The starting design is an 89-residue helical minibinder that lays its second and third helices against a mostly helical surface of a transcriptional regulator from Bacillales.

Target sequence: MKLGRNDIPKLEEYWINHSELKKQLQFRRFELLYYQPDTNVGGGKSNIPTAPTEQEAIKLTQDELYNNLKRITESIDKVYHNLDDDSKFIIHARYFDTNVDCYEWEDIAHELTKMRQDDRVVSRNAVLRKRNKIMEDTAVRIGWVSVQAMLTS

Starting design: MTEEELKKMYEEAKKMYKELMEEYKELKKNGKTEESRREVHKKFKKFMLLSFEIMDNAKKHFPYAYDTLVDEIEKWLENAFDASAEVFR

Computed backbone of the complex, before any changes:
């Protein structure tokens, strides 16, 4: 999938915030499944159907926030787990806020060059091409709609 | 933070997970009340919050251990959700 100039930064925000999105997903699931609204103040004499698991399943499938968070986080997980070691290093250095003093694209390229078992150089542009591929794969799995892709089809 | 502190948090979460799963087994066998449901879900919430704290510290301080920890803890959370659904079906 081809991405427009403003698509990349938006997809990068999902990667930067991936752990927070996962937390929100699980909190939403917990909220939908275990919230018990107070509908009877006077003593709880309701013997209305006691199948909370069926009601919980209906709430999950109908909740747009839950479904969107699930799709986004699972897509990122799948992209991440299929990445080669160099791409995982890029993701950790740039987005996952590691303790490595290696954030700028030039520094990432330098570290990848040092990690090679041969004398080949990893350029800054090679790192950016890997980053672009990661974001393209993420966009495909999420079902991203790009104005640029629509214009070129 | 320190590797030893993260290890302590991990062992506490693992203990909480095992206790939670045993509690769901006992609820399925011995019956459940509104009070026991509230109590087990309170324990589940504590386990979930500790789990996220572990993953945050691993992401920040131990990035190459992060995949393994996330995969394991997500499996524990999923198993706990499944156990709750089975008991309260």
């Amino acid at each position: 999938m081809k991405l427009g100039r403003n698509d990349i930064p938006k997809l990068e925000e999902y990667w930067i915030n991936h752990s927070e999105l996962k937390k929100q997903l699980q909190f939403r699931r917990f909220e939908l499944l275990y919230y018990q609204p107070d509908t009877n103040v006077g003593g709880g004499k309701s013997n209305i159907p006691t199948a909370p698991t069926e009601q919980e399943a209906i709430k999950l499938t109908q909740d747009e926030l839950y479904n969107n968070l699930k799709r986004i986080t699972e897509s990122i997980d799948k992209v991440y787990h299929n990445l080669d070691d160099d791409s995982k290093f890029i993701i950790h250095a740039r987005y996952f806020d590691t303790n490595v003093d290696c954030y700028e694209w030039e520094d990432i390229a330098h570290e990848l060059t040092k990690m090679r078992q041969d004398d080949r150089v990893v350029s800054r542009n090679a790192v950016l091409r890997k980053r672009n591929k990661i974001m393209e794969d993420t966009a495909v799995r999420i079902g991203w709609v790009s104005v640029q892709a629509m214009l070129t089809s | 933070m320190t590797e030893e502190e993260l290890k302590k948090m991990y062992e506490e979460a693992k203990k909480m997970y095992k206790e939670l799963m045993e509690e769901y087994k006992e609820l399925k066998k011995n019956g459940k009340t509104e009070e026991s449901r509230r109590e087990v879900h309170k324990k589940f919430k504590k386990f979930m919050l500790l789990s996220f704290e572990i993953m945050d510290n691993a992401k920040k301080h131990f990035p190459y251990a992060y995949d393994t920890l996330v995969d394991e803890i997500e499996k524990w959370l999923e198993n706990a959700f499944d156990a709750s659904a089975e008991v309260f079906r």

All structures and effects described here come from computation, not from experiment.

On binder helix 2, F44, K45, M48 and F52 cover the target patch formed by Q26, F27 and F30, while D56 pairs with target K23. Helix 3 sets Y66 against target H92 and F96, and F81 against target R29 and L33. Its acidic D67, E74 and E78 form salt bridges with target K88, K22 and R29, respectively. Each step modifies the reference, the best design so far, and is compared with it. Substitutions are always in the binder.

## Step 1: M48Q and K59I

If M48Q and K59I are made, binding to the target is likely to be far poorer. In the reference, M48 rests on target Q26, F27 and F30, while K59, further along helix 2, hydrogen-bonds to target S19 and leans on F96. The variant cannot be placed reliably. A polar glutamine may suit the aromatic patch badly, but this step cannot separate the two substitutions, and the pair is dropped.

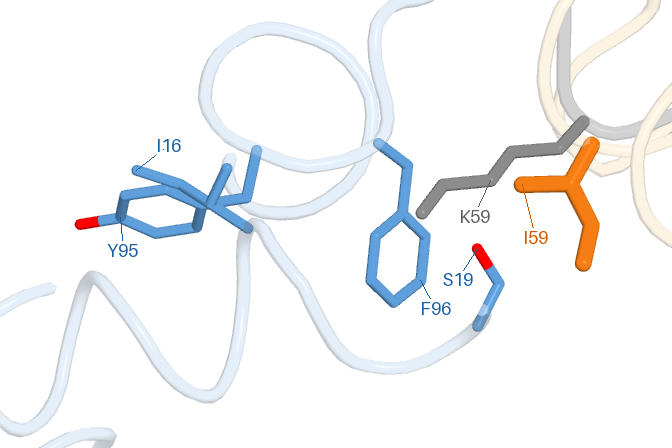
K59I overlaid on the earlier pose, with the old side chain in gray, the new one in orange, and target I16, S19, Y95 and F96 in blue. Each close-up shows one of several predicted models, with close polar atoms joined by dashes; some don't hold up in repeat predictions, and the text doesn't count them.

## Step 2: H41W

In silico, the H41W variant's affinity declines sharply relative to the reference. H41, on helix 2, lies against target Y34, and with tryptophan there the model finds no dependable binding mode. The larger, rigid ring may not fit at this end of the interface. Histidine stays.

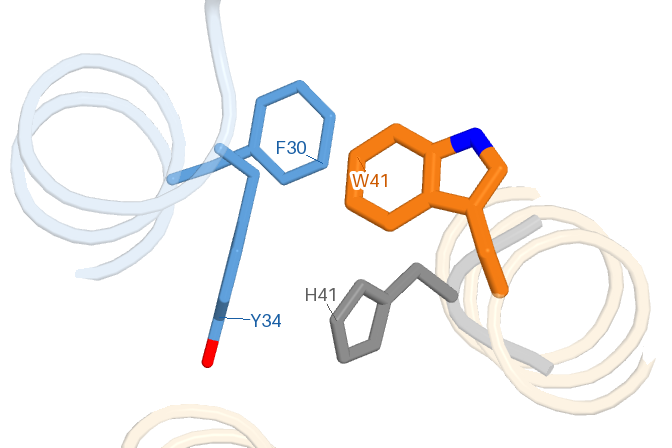
H41W beside target F30 and Y34.

## Step 3: E74L

The binding outlook for E74L is likely negative. E74, on helix 3, forms a salt bridge with target K22 but also lies near the like-charged target D77. Leucine removes both the attraction and the repulsion, and the resulting pose is uncertain. The salt bridge seems to be worth more than the repulsion costs, and glutamate is retained.

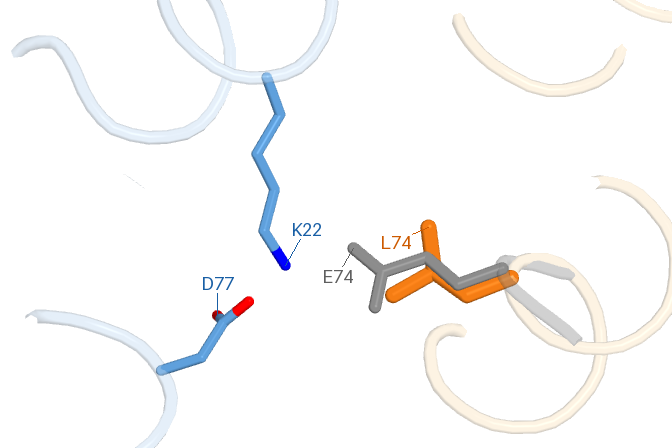
E74L overlaid on the earlier pose, with target K22 and D77.

## Step 4: K45W

If K45W is made, binding is likely to be comparable. K45, on helix 2, already touches target F30. Tryptophan reaches both F27 and F30, and binder F81 also picks up target F30. The contacts do not explain why this extra aromatic packing brings no predicted gain. The reference is unchanged.

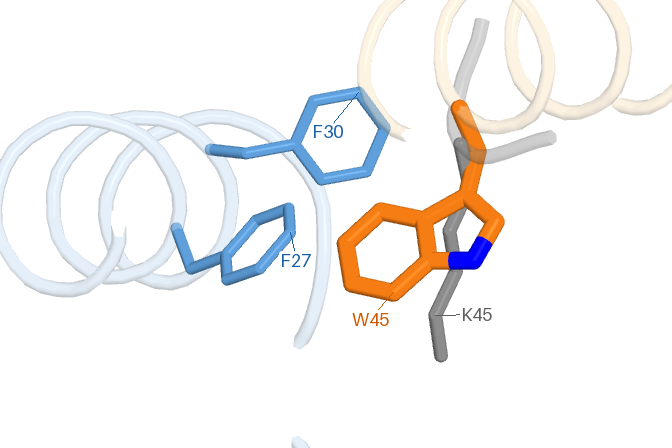
K45W with target F27 and F30.

## Step 5: F44L, E74Y and E78K

With F44L, E74Y and E78K together, computed affinity falls far below that of the reference, and none is kept. Beforehand, F44 on helix 2 contacts target F30, while E74 and E78 on helix 3 pair with target K22 and R29. The variant, which has no trustworthy pose, gives up an aromatic ring and both acids, and puts a positive charge where R29 had its partner. Any of these could contribute.

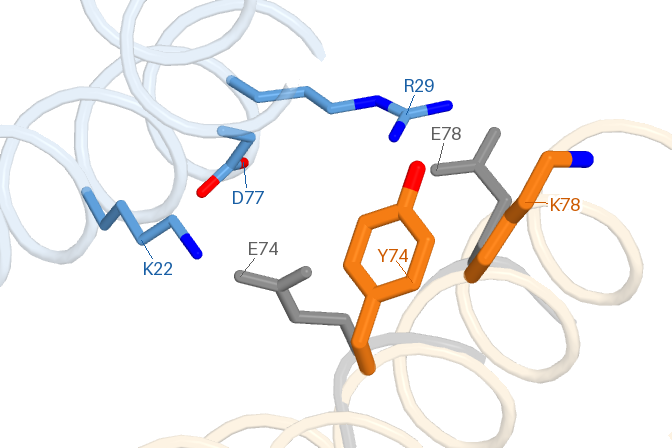
E74Y and E78K overlaid on the earlier pose, with target K22, R29 and D77.

## Step 6: F81V

For F81V, the binding outlook is likely negative. F81, on helix 3, lies across target R29 and L33, and the valine variant does not settle into a clear pose. A short, branched side chain probably cannot reach as far as the ring does, and valine is also less favorable in a helix. Phenylalanine stays.

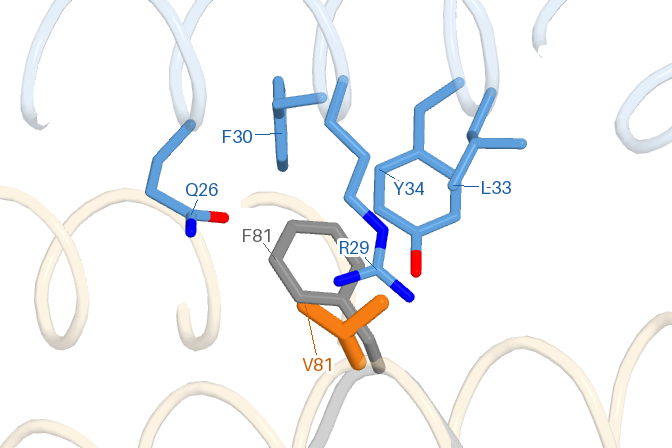
F81V overlaid on the earlier pose, with target Q26, R29, F30, L33 and Y34.

## Step 7: K59I

If K59I is made alone, binding is likely to be better. Isoleucine loses the lysine's hydrogen bond to target S19 but keeps the contact with F96. Binder D56 now bonds to S19 instead, and binder F81 gains target F30. A nonpolar side chain plausibly suits the F96 ring better, particularly when S19 has another partner.

This variant becomes the reference. It also points to M48Q as the likely source of the loss in step 1.

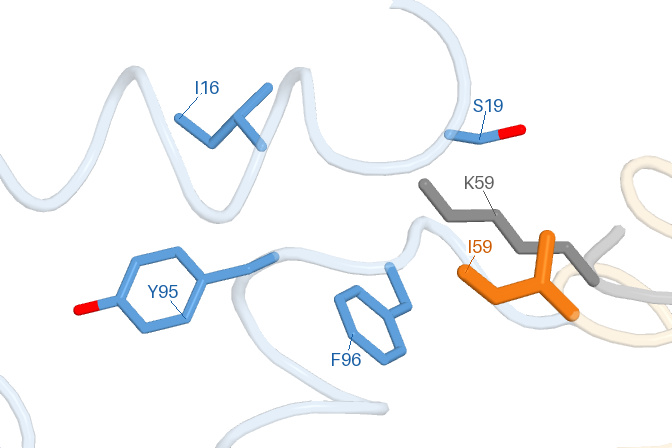
K59I with target I16, S19, Y95 and F96.

## Step 8: F81R

In silico, the F81R variant's affinity drops steeply, so it is set aside. In the reference, F81 contacts target R29, F30 and L33, whereas the arginine variant cannot be placed with confidence. Arginine is long enough, but would bring a positive charge next to R29 and onto a largely nonpolar patch. Together with F81V, this suggests a need for both size and hydrophobicity.

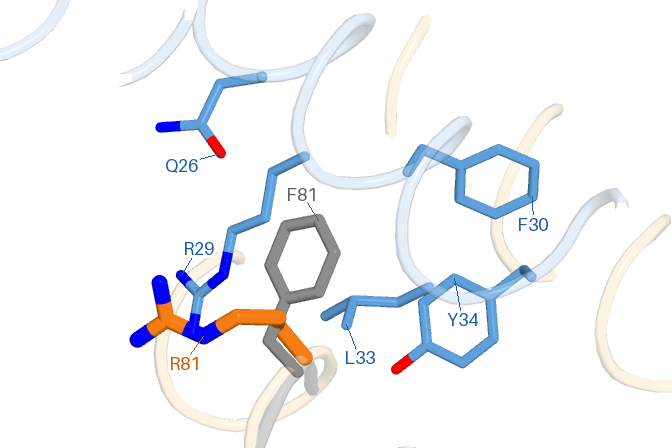
F81R overlaid on the earlier pose, with target Q26, R29, F30, L33 and Y34.

## Step 9: R37E and K60Q

The binding outlook for R37E with K60Q is likely negative. Both sit on helix 2. R37 only grazes target L33, and E37 makes no lasting contact. K60 rests against target D97, while Q60 merely brushes D97 and N99. Losing a positive charge beside that acidic loop residue may matter, although R37E could also contribute. Neither is carried forward.

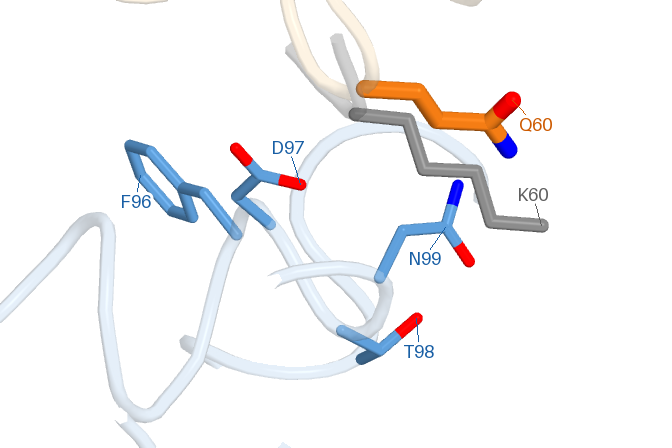
K60Q with target F96, D97, T98 and N99.

## Step 10: D56Q, K60R and S84M

If D56Q, K60R and S84M are made, binding is likely to be much poorer. On helix 2, D56 bonds to target S19 and pairs with K23, and K60 meets target D97. On helix 3, S84 hydrogen-bonds to target Y34. Removing the charge of D56 or the hydroxyl of S84 could be costly, but with three changes and no reliable pose the cause remains open. The reference stands.

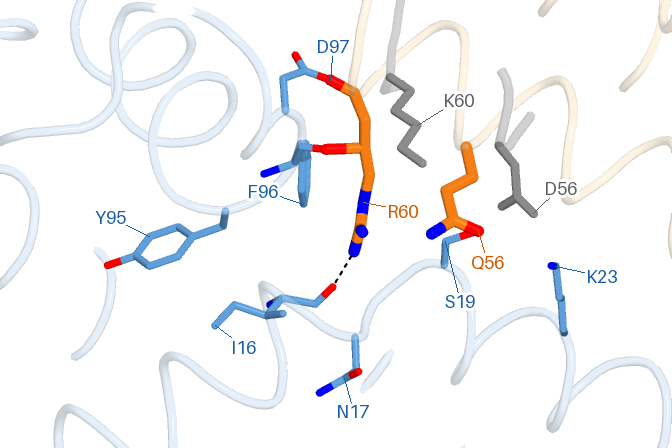
K60R and D56Q with nearby target residues, including S19, K23, F96 and D97.

## Step 11: E74L and R89E

Modelled affinity for E74L with R89E declines greatly, and both are discarded. Leucine again removes the acid that pairs with target K22, while R89, at the binder's C-terminus, has only a glancing contact with target T53 to lose. No convincing pose emerges. The result agrees with step 3, but the share due to R89E is unknown.

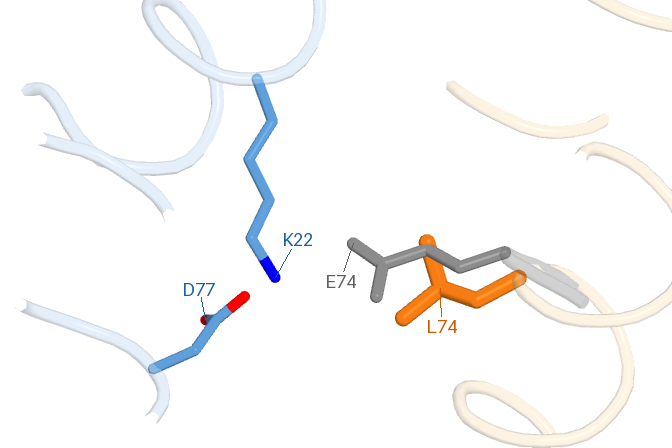
E74L overlaid on the earlier pose, with target K22 and D77.

## Step 12: H41K and D67M

For H41K with D67M, the predicted binding outlook is strongly positive. On helix 2, K41 touches target F30 and Y34, as H41 does in the reference, so a flexible chain may fit where tryptophan does not. On helix 3, D67 contacts target Y80 and H81 and pairs with K88. M67 gives up that salt bridge and lies among target H18, D77, Y80 and F96.

The pose shifts as well: binder Y24 hydrogen-bonds to target Y34, and binder M55 and D56 settle against target K22 and K23. Methionine filling a site lined with rings is an attractive explanation, but neither substitution is tested alone. Both enter the reference.

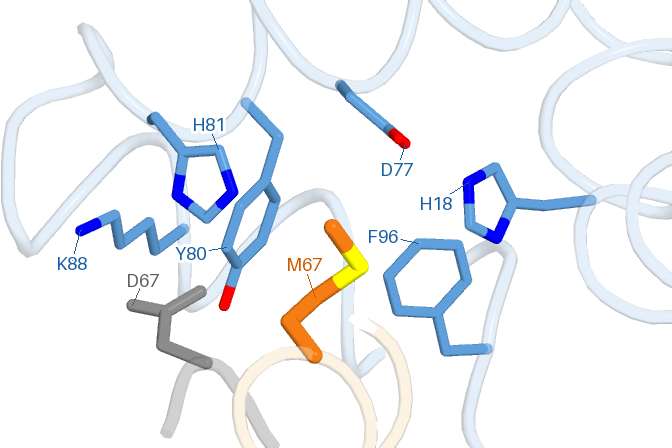
D67M with target H18, D77, Y80, H81, K88 and F96.

## Step 13: Y64F, E74D and E86L

In silico, affinity improves over the reference with Y64F, E74D and E86L, all on helix 3. F64 keeps the tyrosine's contact with target H92 and adds F89. D74 preserves the salt bridge to target K22 and remains near target D77. L86 skims target T53, where E86 had no stable contact, and binder P63 loses a backbone hydrogen bond to target H92.

The added aromatic packing may account for the gain, though its effect is not isolated. All three substitutions are carried forward.

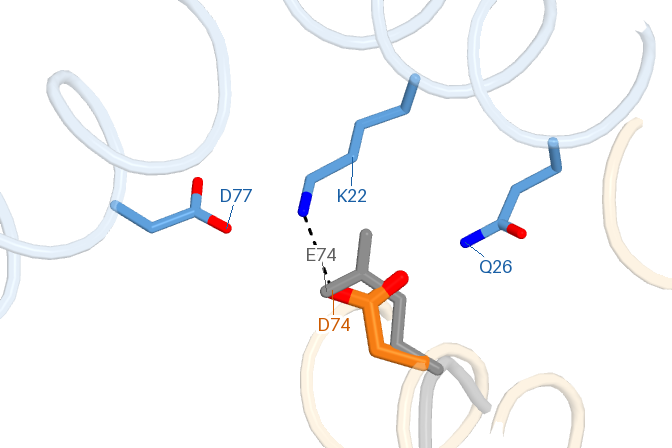
E74D with target K22, Q26 and D77.

## Step 14: P63G and F88I

If P63G and F88I are made, binding is likely to be far poorer. P63, at the start of helix 3, sits against target H92 and D97, while glycine hardly reaches H92. At the other end, I88 meets target Y34 in place of the phenylalanine's faint contacts with P52 and T53.

The binder shifts, gaining a hydrogen bond from D56 to target S19 and a contact from F81 to target Q26. However, its M55, D56 and I59 lose their packing against target K22, K23 and S19, respectively. Flexible glycine may loosen the start of the helix, or I88 may favor the displaced pose. Neither is kept.

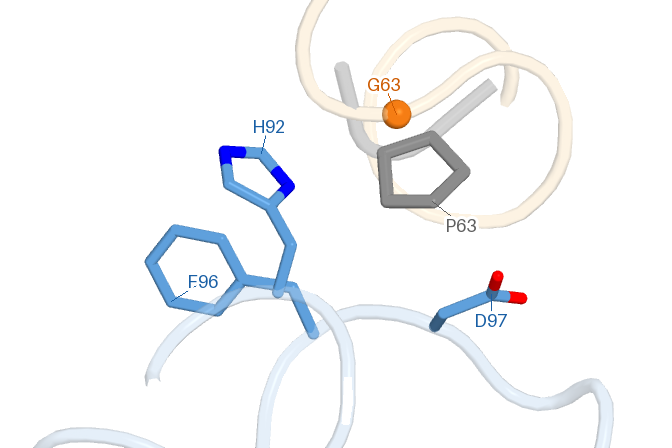
P63G with target H92, F96 and D97.

## Step 15: Y66F and M67D

The predicted binding outlook for Y66F with M67D is strongly negative. Y66, on helix 3, contacts target H18, S19 and F96, with hydrogen bonds to H18 and the S19 backbone. Phenylalanine lacks the hydroxyl for such bonds, and aspartate returns a negative charge to the site where M67 meets target D77 and the surrounding rings. The variant's pose is unresolved, and either change could be responsible. Both are rejected.

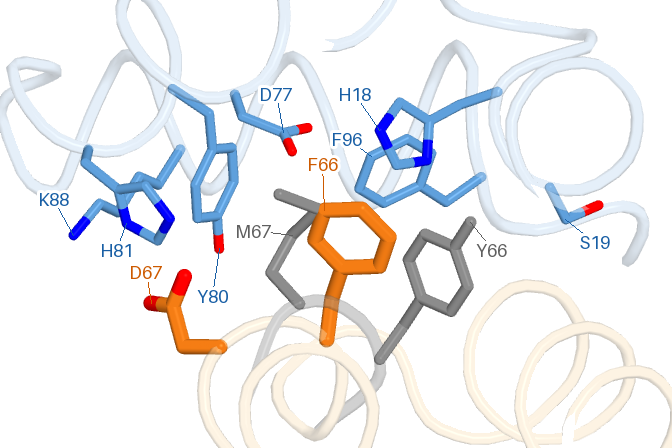
M67D and Y66F overlaid on the earlier pose, with target residues including H18, S19, D77, Y80 and F96.

## The resulting design

The best design is the one from step 13, carrying H41K, K59I, Y64F, D67M, E74D and E86L. It is predicted to bind far better than the start, and its interface is modelled with confidence.

Final sequence: MTEEELKKMYEEAKKMYKELMEEYKELKKNGKTEESRREVKKKFKKFMLLSFEIMDNAIKHFPFAYMTLVDEIDKWLENAFDASALVFR

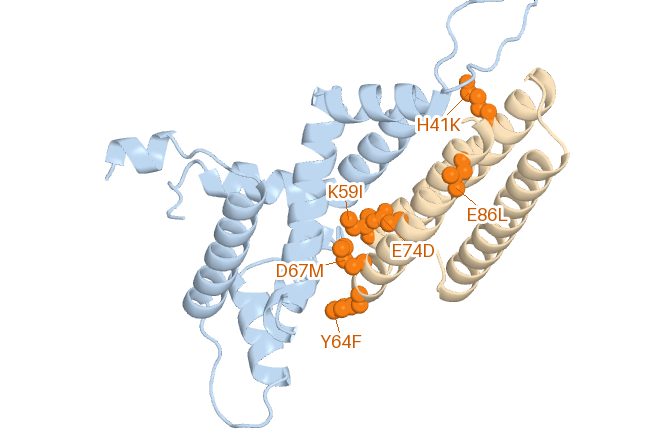
The final complex, with the target in pale blue, the binder in pale orange and the side chains that differ from the start as orange spheres.

## What the predictions favor

The predictions favor hydrophobic coverage of two target regions. Binder F44, M48, F52 and F81 cover the stretch around target F27, F30 and L33, with a nonpolar residue preferred at 48 and a large hydrophobic one at 81. Binder I59, P63, F64, Y66 and M67 cover the ring-rich surface of target H18, Y80, F89, H92 and F96. Only isoleucine at 59 shows its benefit in isolation. Methionine at 67 is favored together with lysine at 41, and phenylalanine at 64 as part of a trio.

Charge pairing complements this packing. The favored designs keep acids at binder positions 56, 74 and 78, opposite target K23, K22 and R29, and either glutamate or aspartate serves at 74.

The predictions argue against tryptophan at 41, a small or positively charged residue at 81, and loss of the acid at 74. More tentatively, since these positions change only in combinations, they favor leaving binder K60, P63, Y66 and S84 in place.